Nanobody substitutions against a DUF1573 domain-containing protein from Psychroflexus

The site on this Psychroflexus DUF1573 domain-containing protein posed a problem of mixed chemistry. Its strands and loops set lysines and arginines among small hydroxyl side chains and a few hydrophobic ones, so a binder had to accommodate charge, hydrogen bonding and nonpolar packing together. Nothing was measured; every structure and outcome here was computed.

Target sequence: MKNFTFLCFLWFHFITFGQNPEGLSFETSTYDFGIIDSQTKAKAVFKFKNSSNSTIEILKIHGKSHCIKIDSSSLRTYAPKEGGEILISYNTSCKGPIRRTVSVFTSQKEHTITLKLIGKVSE

Starting nanobody sequence: QVQLVESGGGLVQAGGSLRLSCAASGSIDDDALMGWYRQAPGKQRELVAAILVDEFIYYADSVKGRFTLSRDNAKNTVYLQMNSLKPEDTAVYYCNVEGFDEYWGQGTQVTVSS

Predicted complex (target, then binder):
Amino acid sequence: MKNFTFLCFLWFHFITFGQNPEGLSFETSTYDFGIIDSQTKAKAVFKFKNSSNSTIEILKIHGKSHCIKIDSSSLRTYAPKEGGEILISYNTSCKGPIRRTVSVFTSQKEHTITLKLIGKVSE
Amino acid sequence: QVQLVESGGGLVQAGGSLRLSCAASGSIDDDALMGWYRQAPGKQRELVAAILVDEFIYYADSVKGRFTLSRDNAKNTVYLQMNSLKPEDTAVYYCNVEGFDEYWGQGTQVTVSS
């Protein structure tokens, strides 16, 4: 039986947010910086919505790299249907390929969310 | 590609202990989570514990103080020490790696009898 999320995506544009009725639903979980240089202010924005009927708190956002800075403003509670953003900056002194993951831990401890950063910092 | 090999499941009486192991064959990114999910019959799969190479550890509230997750980076292996087991811990336990790519073990049964 095919995934209801896939069928909803084909029928309604706004449904791209609503494929996780038990948690935070992200518009996309991958941000592509493309090819950028050291003058670029590299900031990824991960938009989400609390698609559940419960209040959800973002407890921790964790990334292993000195090249990543995570804005802590998203570490708060989100009411049912409330939207939010996770903001992640990339240090363009870190030259070369961008290939990093960031883990999001919420009050729904049955799930984790993985966000991906891709791209390249040119010399 | 990465393959995950689980071991250590079985049948145990309530109050007992088990130690699960999950060995990864292949390279794991240093920002990937390695850990354990479980799924009881008729329930959703749920995260039990997860660990990063920098020793950041996350536990579900239902297992805090009873379960201990550890990682041997040289062997690319995680261990779940399960103490004070309860019948509600009965489930299939799945090893998981979640990063750029996602990998799952085939599962190991843990049964806790009263």

Numbering runs sequentially along each chain, without an antibody scheme. In the starting model, the binder's CDR1 aspartates met target R99, R100 and T101, its CDR2 lay against target K60, H62, K64 and F105, and its CDR3 reached the strand carrying target T114, K116 and I118.

Trial 1 made Y58->H in CDR2, and the nanobody was predicted to bind more strongly than the starting design. Tyrosine had packed on target F105. Histidine kept that contact, touched target K109 and hydrogen-bonded to its backbone, while binder A60 gained contact with target E110. The smaller polar ring may have fitted this loop more closely. H58 was carried forward.

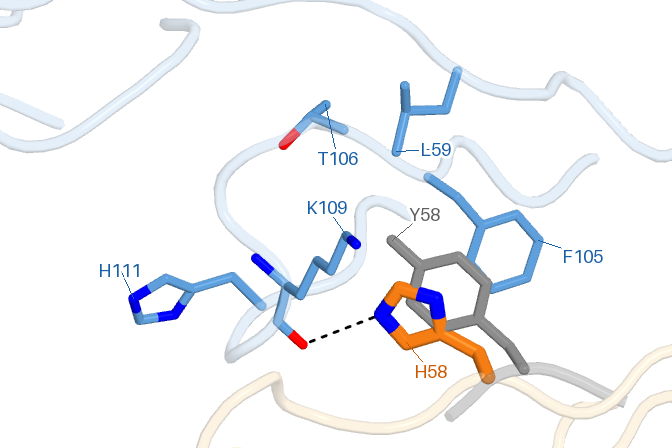
Y58->H near target F105, K109 and H111, with the old side chain gray, the new one orange and target residues blue. These views use one predicted model apiece and draw its polar contacts as dashes; the text counts only contacts that most of the models share.

In trial 2, the E98->Q variant outperformed the best design so far in predicted binding. This CDR3 glutamate had hydrogen-bonded to target T112 and T114. Glutamine kept the T114 bond and engaged the T112 backbone, probably because its amide can donate a hydrogen bond where a carboxylate cannot. Binder framework Y37 also gained contacts with target H111 and T112, although binder E46 and L47 let go of target E110. Q98 was carried forward with H58.

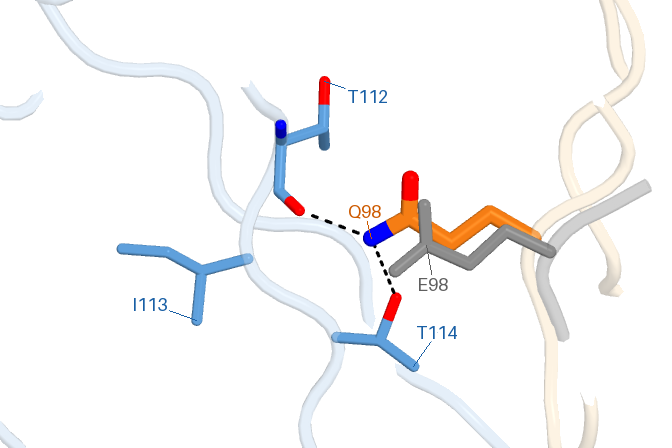
E98->Q beside target T112, I113 and T114.

With H58->L in place in trial 3, the modelled binding was far worse. In the updated design, histidine packed only on target F105, whereas leucine touched both F105 and K109, so the extra contact was no guide to the outcome. Binder Y37 lost target H111, and the binder's own K64 came near the like-charged target K109. A flat ring may have suited this spot better than a branched chain.

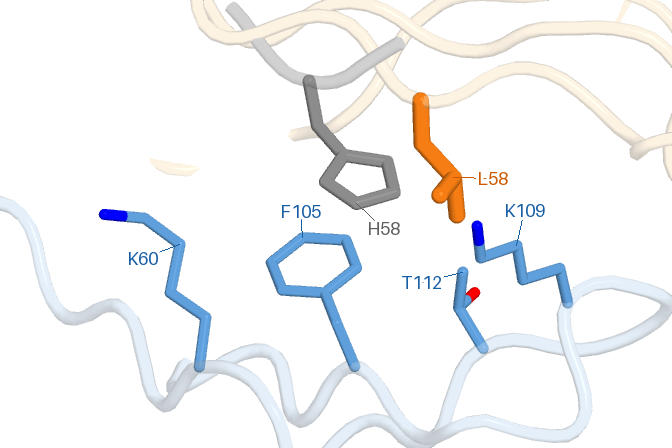
H58->L among target K60, F105, K109 and T112.

Trial 4 was L33->V, and the predicted outcome was a loss of affinity. This CDR1 leucine had rested on target S103, F105 and T112. Valine only grazed the first two, and binder Y37 lost its bond to the T112 backbone. Being one carbon shorter, valine apparently could not fill the space.

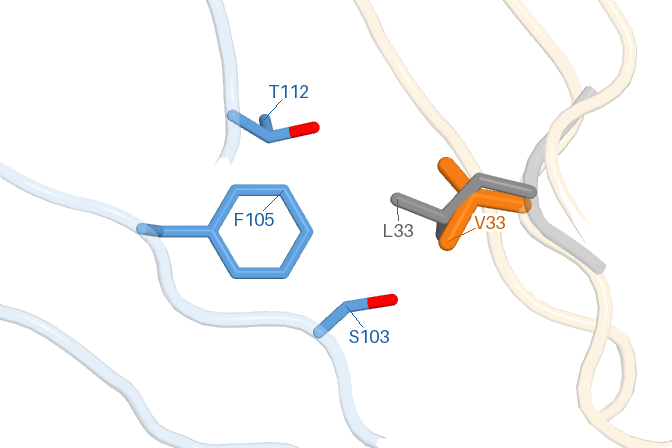
L33->V facing target S103, F105 and T112.

In trial 5, the computed affinity of the D30->L variant seemed about the same as that of the best design so far. The CDR1 aspartate had packed on target K64 and formed a salt bridge with target R100, while leucine merely brushed K64. The bridge appeared dispensable, perhaps because binder D31 also paired with R100. The substitution was not kept.

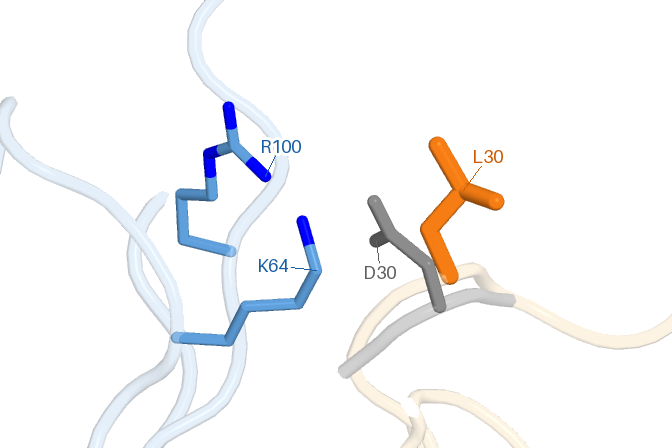
D30->L near target K64 and R100.

When trial 6 introduced D29->K, the nanobody was expected to bind less strongly. A salt bridge from CDR1 to target R99 disappeared, and the lysine sat close to target R100. Exchanging attraction for repulsion beside two arginines was the likely cost.

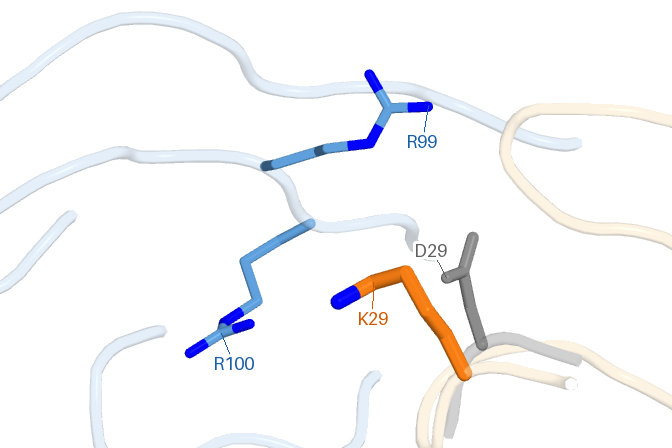
D29->K near target R99 and R100.

The F100->Q variant of trial 7 fell far short of the best design so far in predicted binding. This CDR3 phenylalanine had packed against target R99, R100, T101, K116 and I118. Glutamine kept the backbone hydrogen bond to K116 and added a bond to the R100 backbone, but no longer packed on R100, K116 or I118. Arginine and lysine have long nonpolar stems, and a polar amide was probably a poor cover for them.

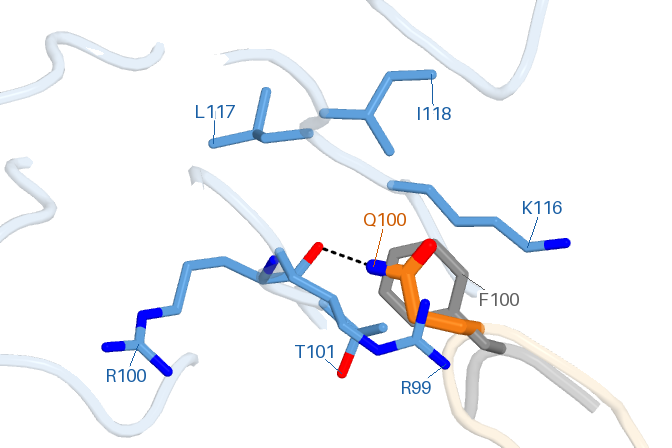
F100->Q among target R99, R100, T101, K116 and I118.

With H58->Y in trial 8, the modelled binding was about the same. The restored tyrosine packed on target F105, as histidine did, and hydrogen-bonded to target K109. The advantage of histidine in trial 1 was thus not evident once Q98 was present. Either ring served here, in contrast to leucine, and H58 stayed.

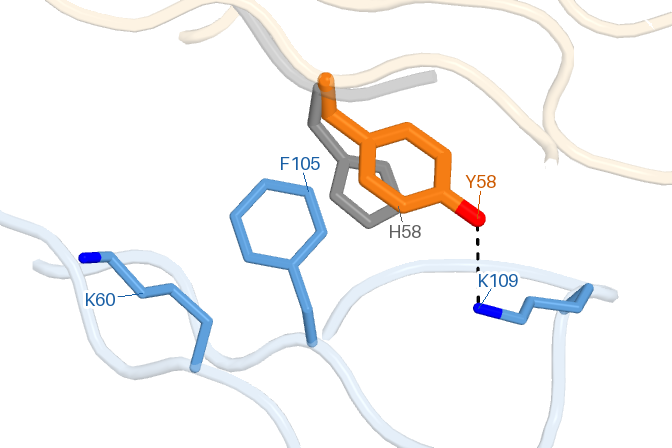
H58->Y near target K60, F105 and K109.

For D30->G in trial 9, the prediction was essentially no change in affinity. Glycine gave up the salt bridge to target R100 and made only slight contact with target K64. Since leucine had also been tolerated, this side chain seemed to contribute little. D30 was retained.

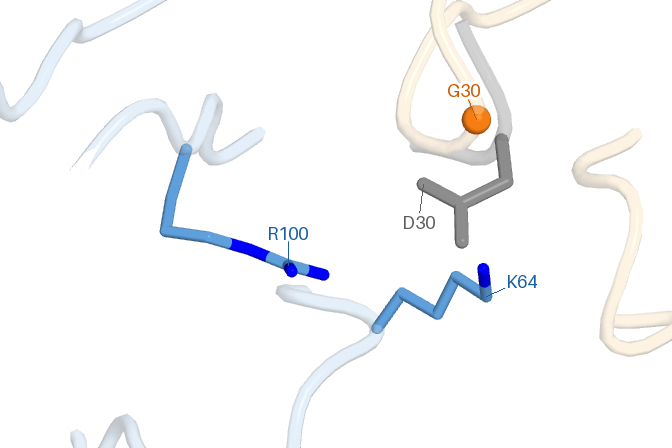
D30->G near target K64 and R100.

In trial 10, the F100->L variant appeared to have lower computed affinity than the best design so far. Leucine preserved the packing on target R99 and T101 and the backbone bond to K116, but lost the packing on R100, K116 and I118. The penalty was smaller than with glutamine, suggesting that nonpolar character helped but that the ring's breadth also mattered.

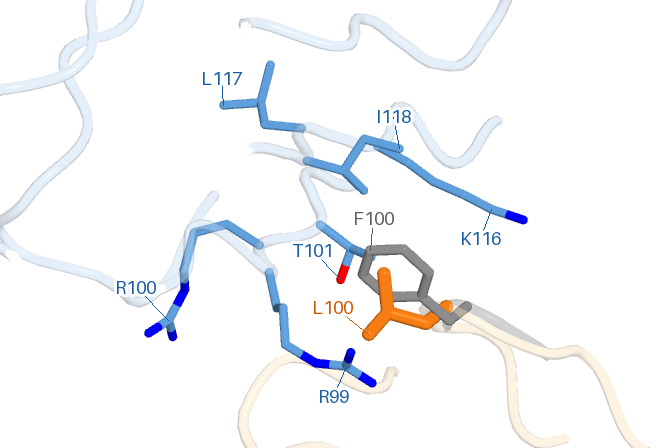
F100->L among target R99, R100, T101, K116 and I118.

After G99->L in trial 11, the nanobody was predicted to bind less strongly. This CDR3 glycine had lain in light contact with target T101, T114 and K116, and leucine grazed only T101. The pose shifted, and binder D29 and D31 lost their salt bridges to the target arginines. Glycine may have mattered by leaving room for the loop to lie close.

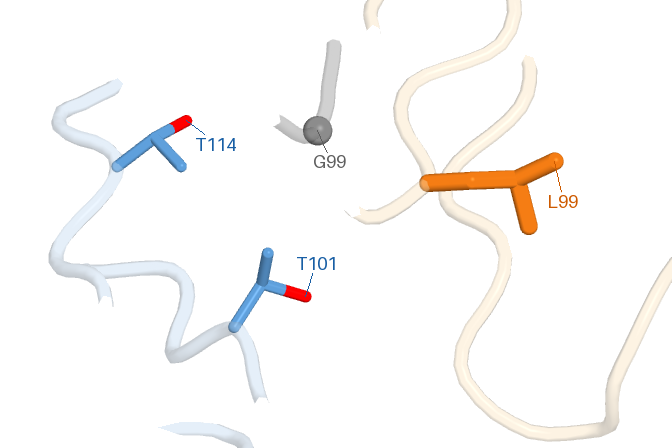
G99->L near target T101 and T114.

The F100->E variant of trial 12 greatly underperformed the best design so far in predicted binding. The model could not place it on the target with confidence, so no new contacts could be read. Despite the surrounding positive charge, a carboxylate apparently could not replace the ring's packing.

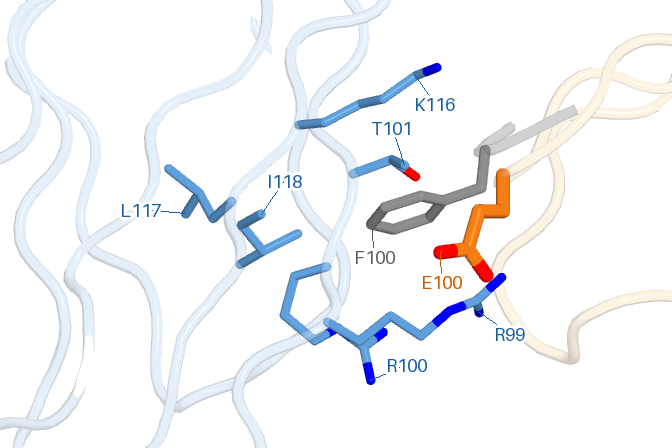
F100->E laid onto the earlier design's pose, with target R99, R100, T101, K116 and I118.

With L33->P in trial 13, the modelled binding was much worse. Like valine, proline hardly reached target S103 and F105 and lost T112. The pose also moved, separating binder D29 from target R99. Proline's constrained backbone may have disturbed CDR1, adding to the cost of a shorter side chain.

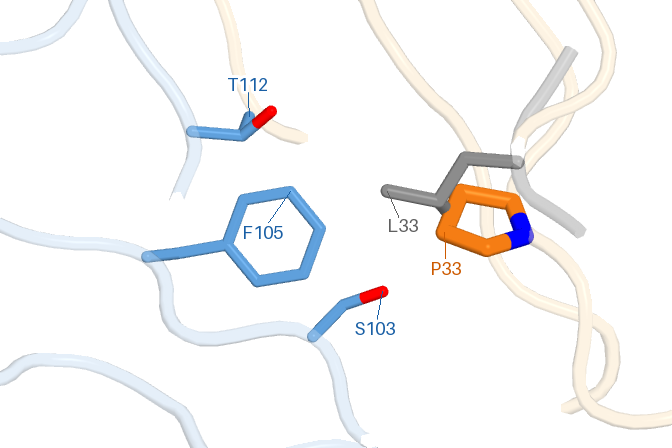
L33->P facing target S103, F105 and T112.

Trial 14 was G99->P, for which a large loss of affinity was predicted. A backbone hydrogen bond to target T101 replaced glycine's light contacts, but the binder shifted, and its D29 and D30 salt bridges broke. Proline probably denied CDR3 a shape that glycine allowed.

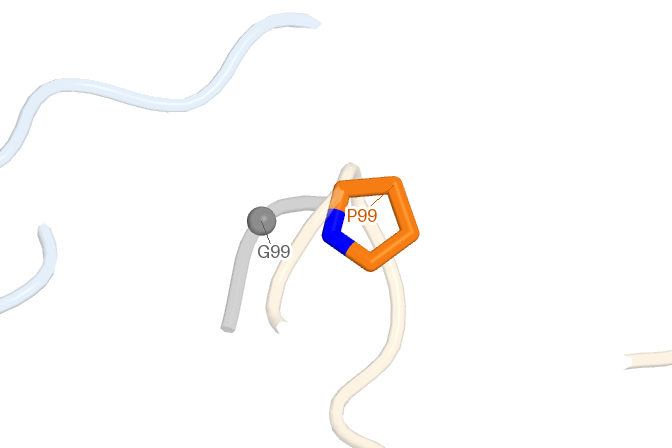
G99->P with the old binder laid onto the new pose and no target residue close enough to draw.

In trial 15, the computed affinity of the I57->D variant seemed far below that of the best design so far. The CDR2 isoleucine had only skimmed target K60, and aspartate made no lasting target contact. Neighboring binder F56 lost target H62, but the contacts did not explain so large a drop. Isoleucine may have supported the binder's own structure.

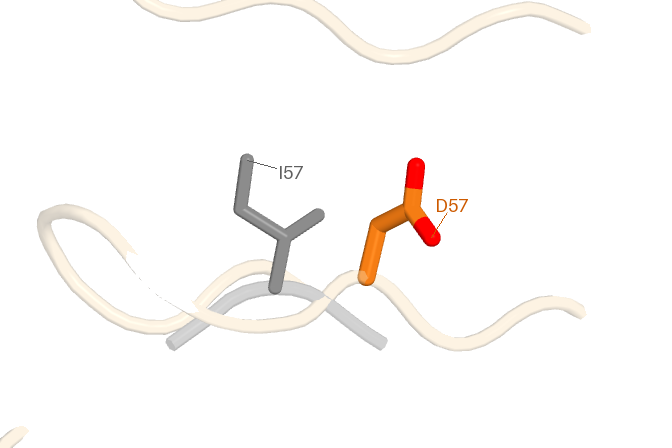
I57->D, with no target residue close enough to draw.

When trial 16 introduced G99->Y, the nanobody was expected to bind much less strongly. Tyrosine touched target T101, T114 and K116 as lightly as glycine had, so its bulk added no real packing. Binder D29 lost its salt bridge, and binder D31 lost a backbone bond to target T101. As with leucine and proline, a side chain here seemed to unsettle the neighboring CDR1 contacts.

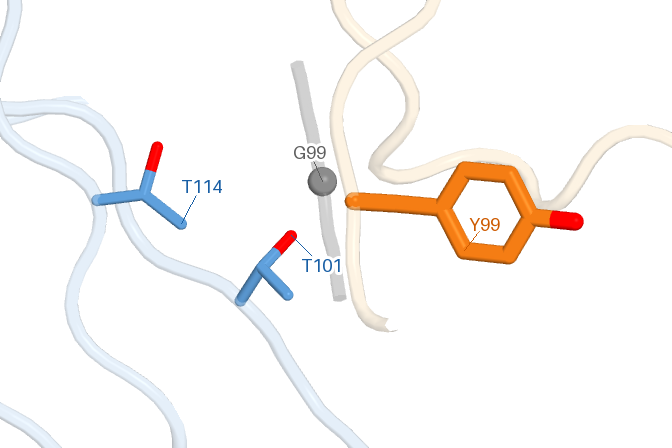
G99->Y near target T101 and T114.

The best design overall was that of trial 2, Y58->H/E98->Q. It was predicted to bind better than the starting nanobody, and its interface was modelled with confidence.

Final sequence: QVQLVESGGGLVQAGGSLRLSCAASGSIDDDALMGWYRQAPGKQRELVAAILVDEFIHYADSVKGRFTLSRDNAKNTVYLQMNSLKPEDTAVYYCNVQGFDEYWGQGTQVTVSS

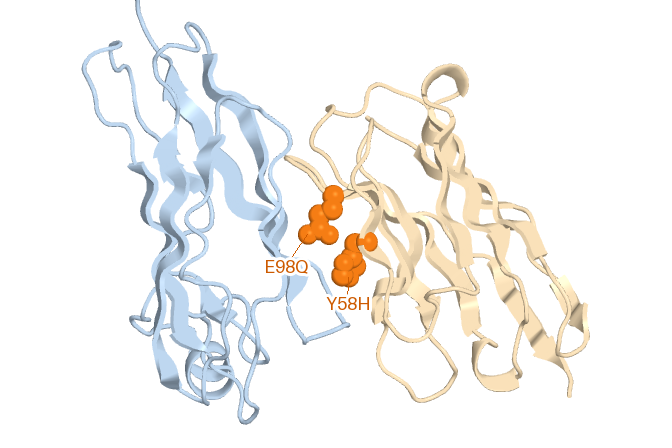
The final complex, with the target pale blue, the binder pale orange and the side chains at 58 and 98 as orange spheres.

For this target, the predictions favored a broad aromatic side chain at binder position 100, covering target R99, R100, T101, K116 and I118, with glycine before it at 99. They favored glutamine over glutamate at binder 98, beside target T112 and T114. Target F105 was best met by leucine at binder 33 and a histidine or tyrosine ring at 58. Aspartate was preferred to lysine at binder 29, facing the target arginines, whereas position 30 tolerated both leucine and glycine. Binder D31, Y37 and F56 also made several contacts each but were never varied.

The predictions argued against smaller or polar replacements at binder 100, added side chains at 99, valine or proline at 33, leucine at 58, positive charge at 29 and aspartate in place of I57. Although the site was rich in basic residues, neither added negative charge helped, and the models favored close packing and well-matched hydrogen bonds.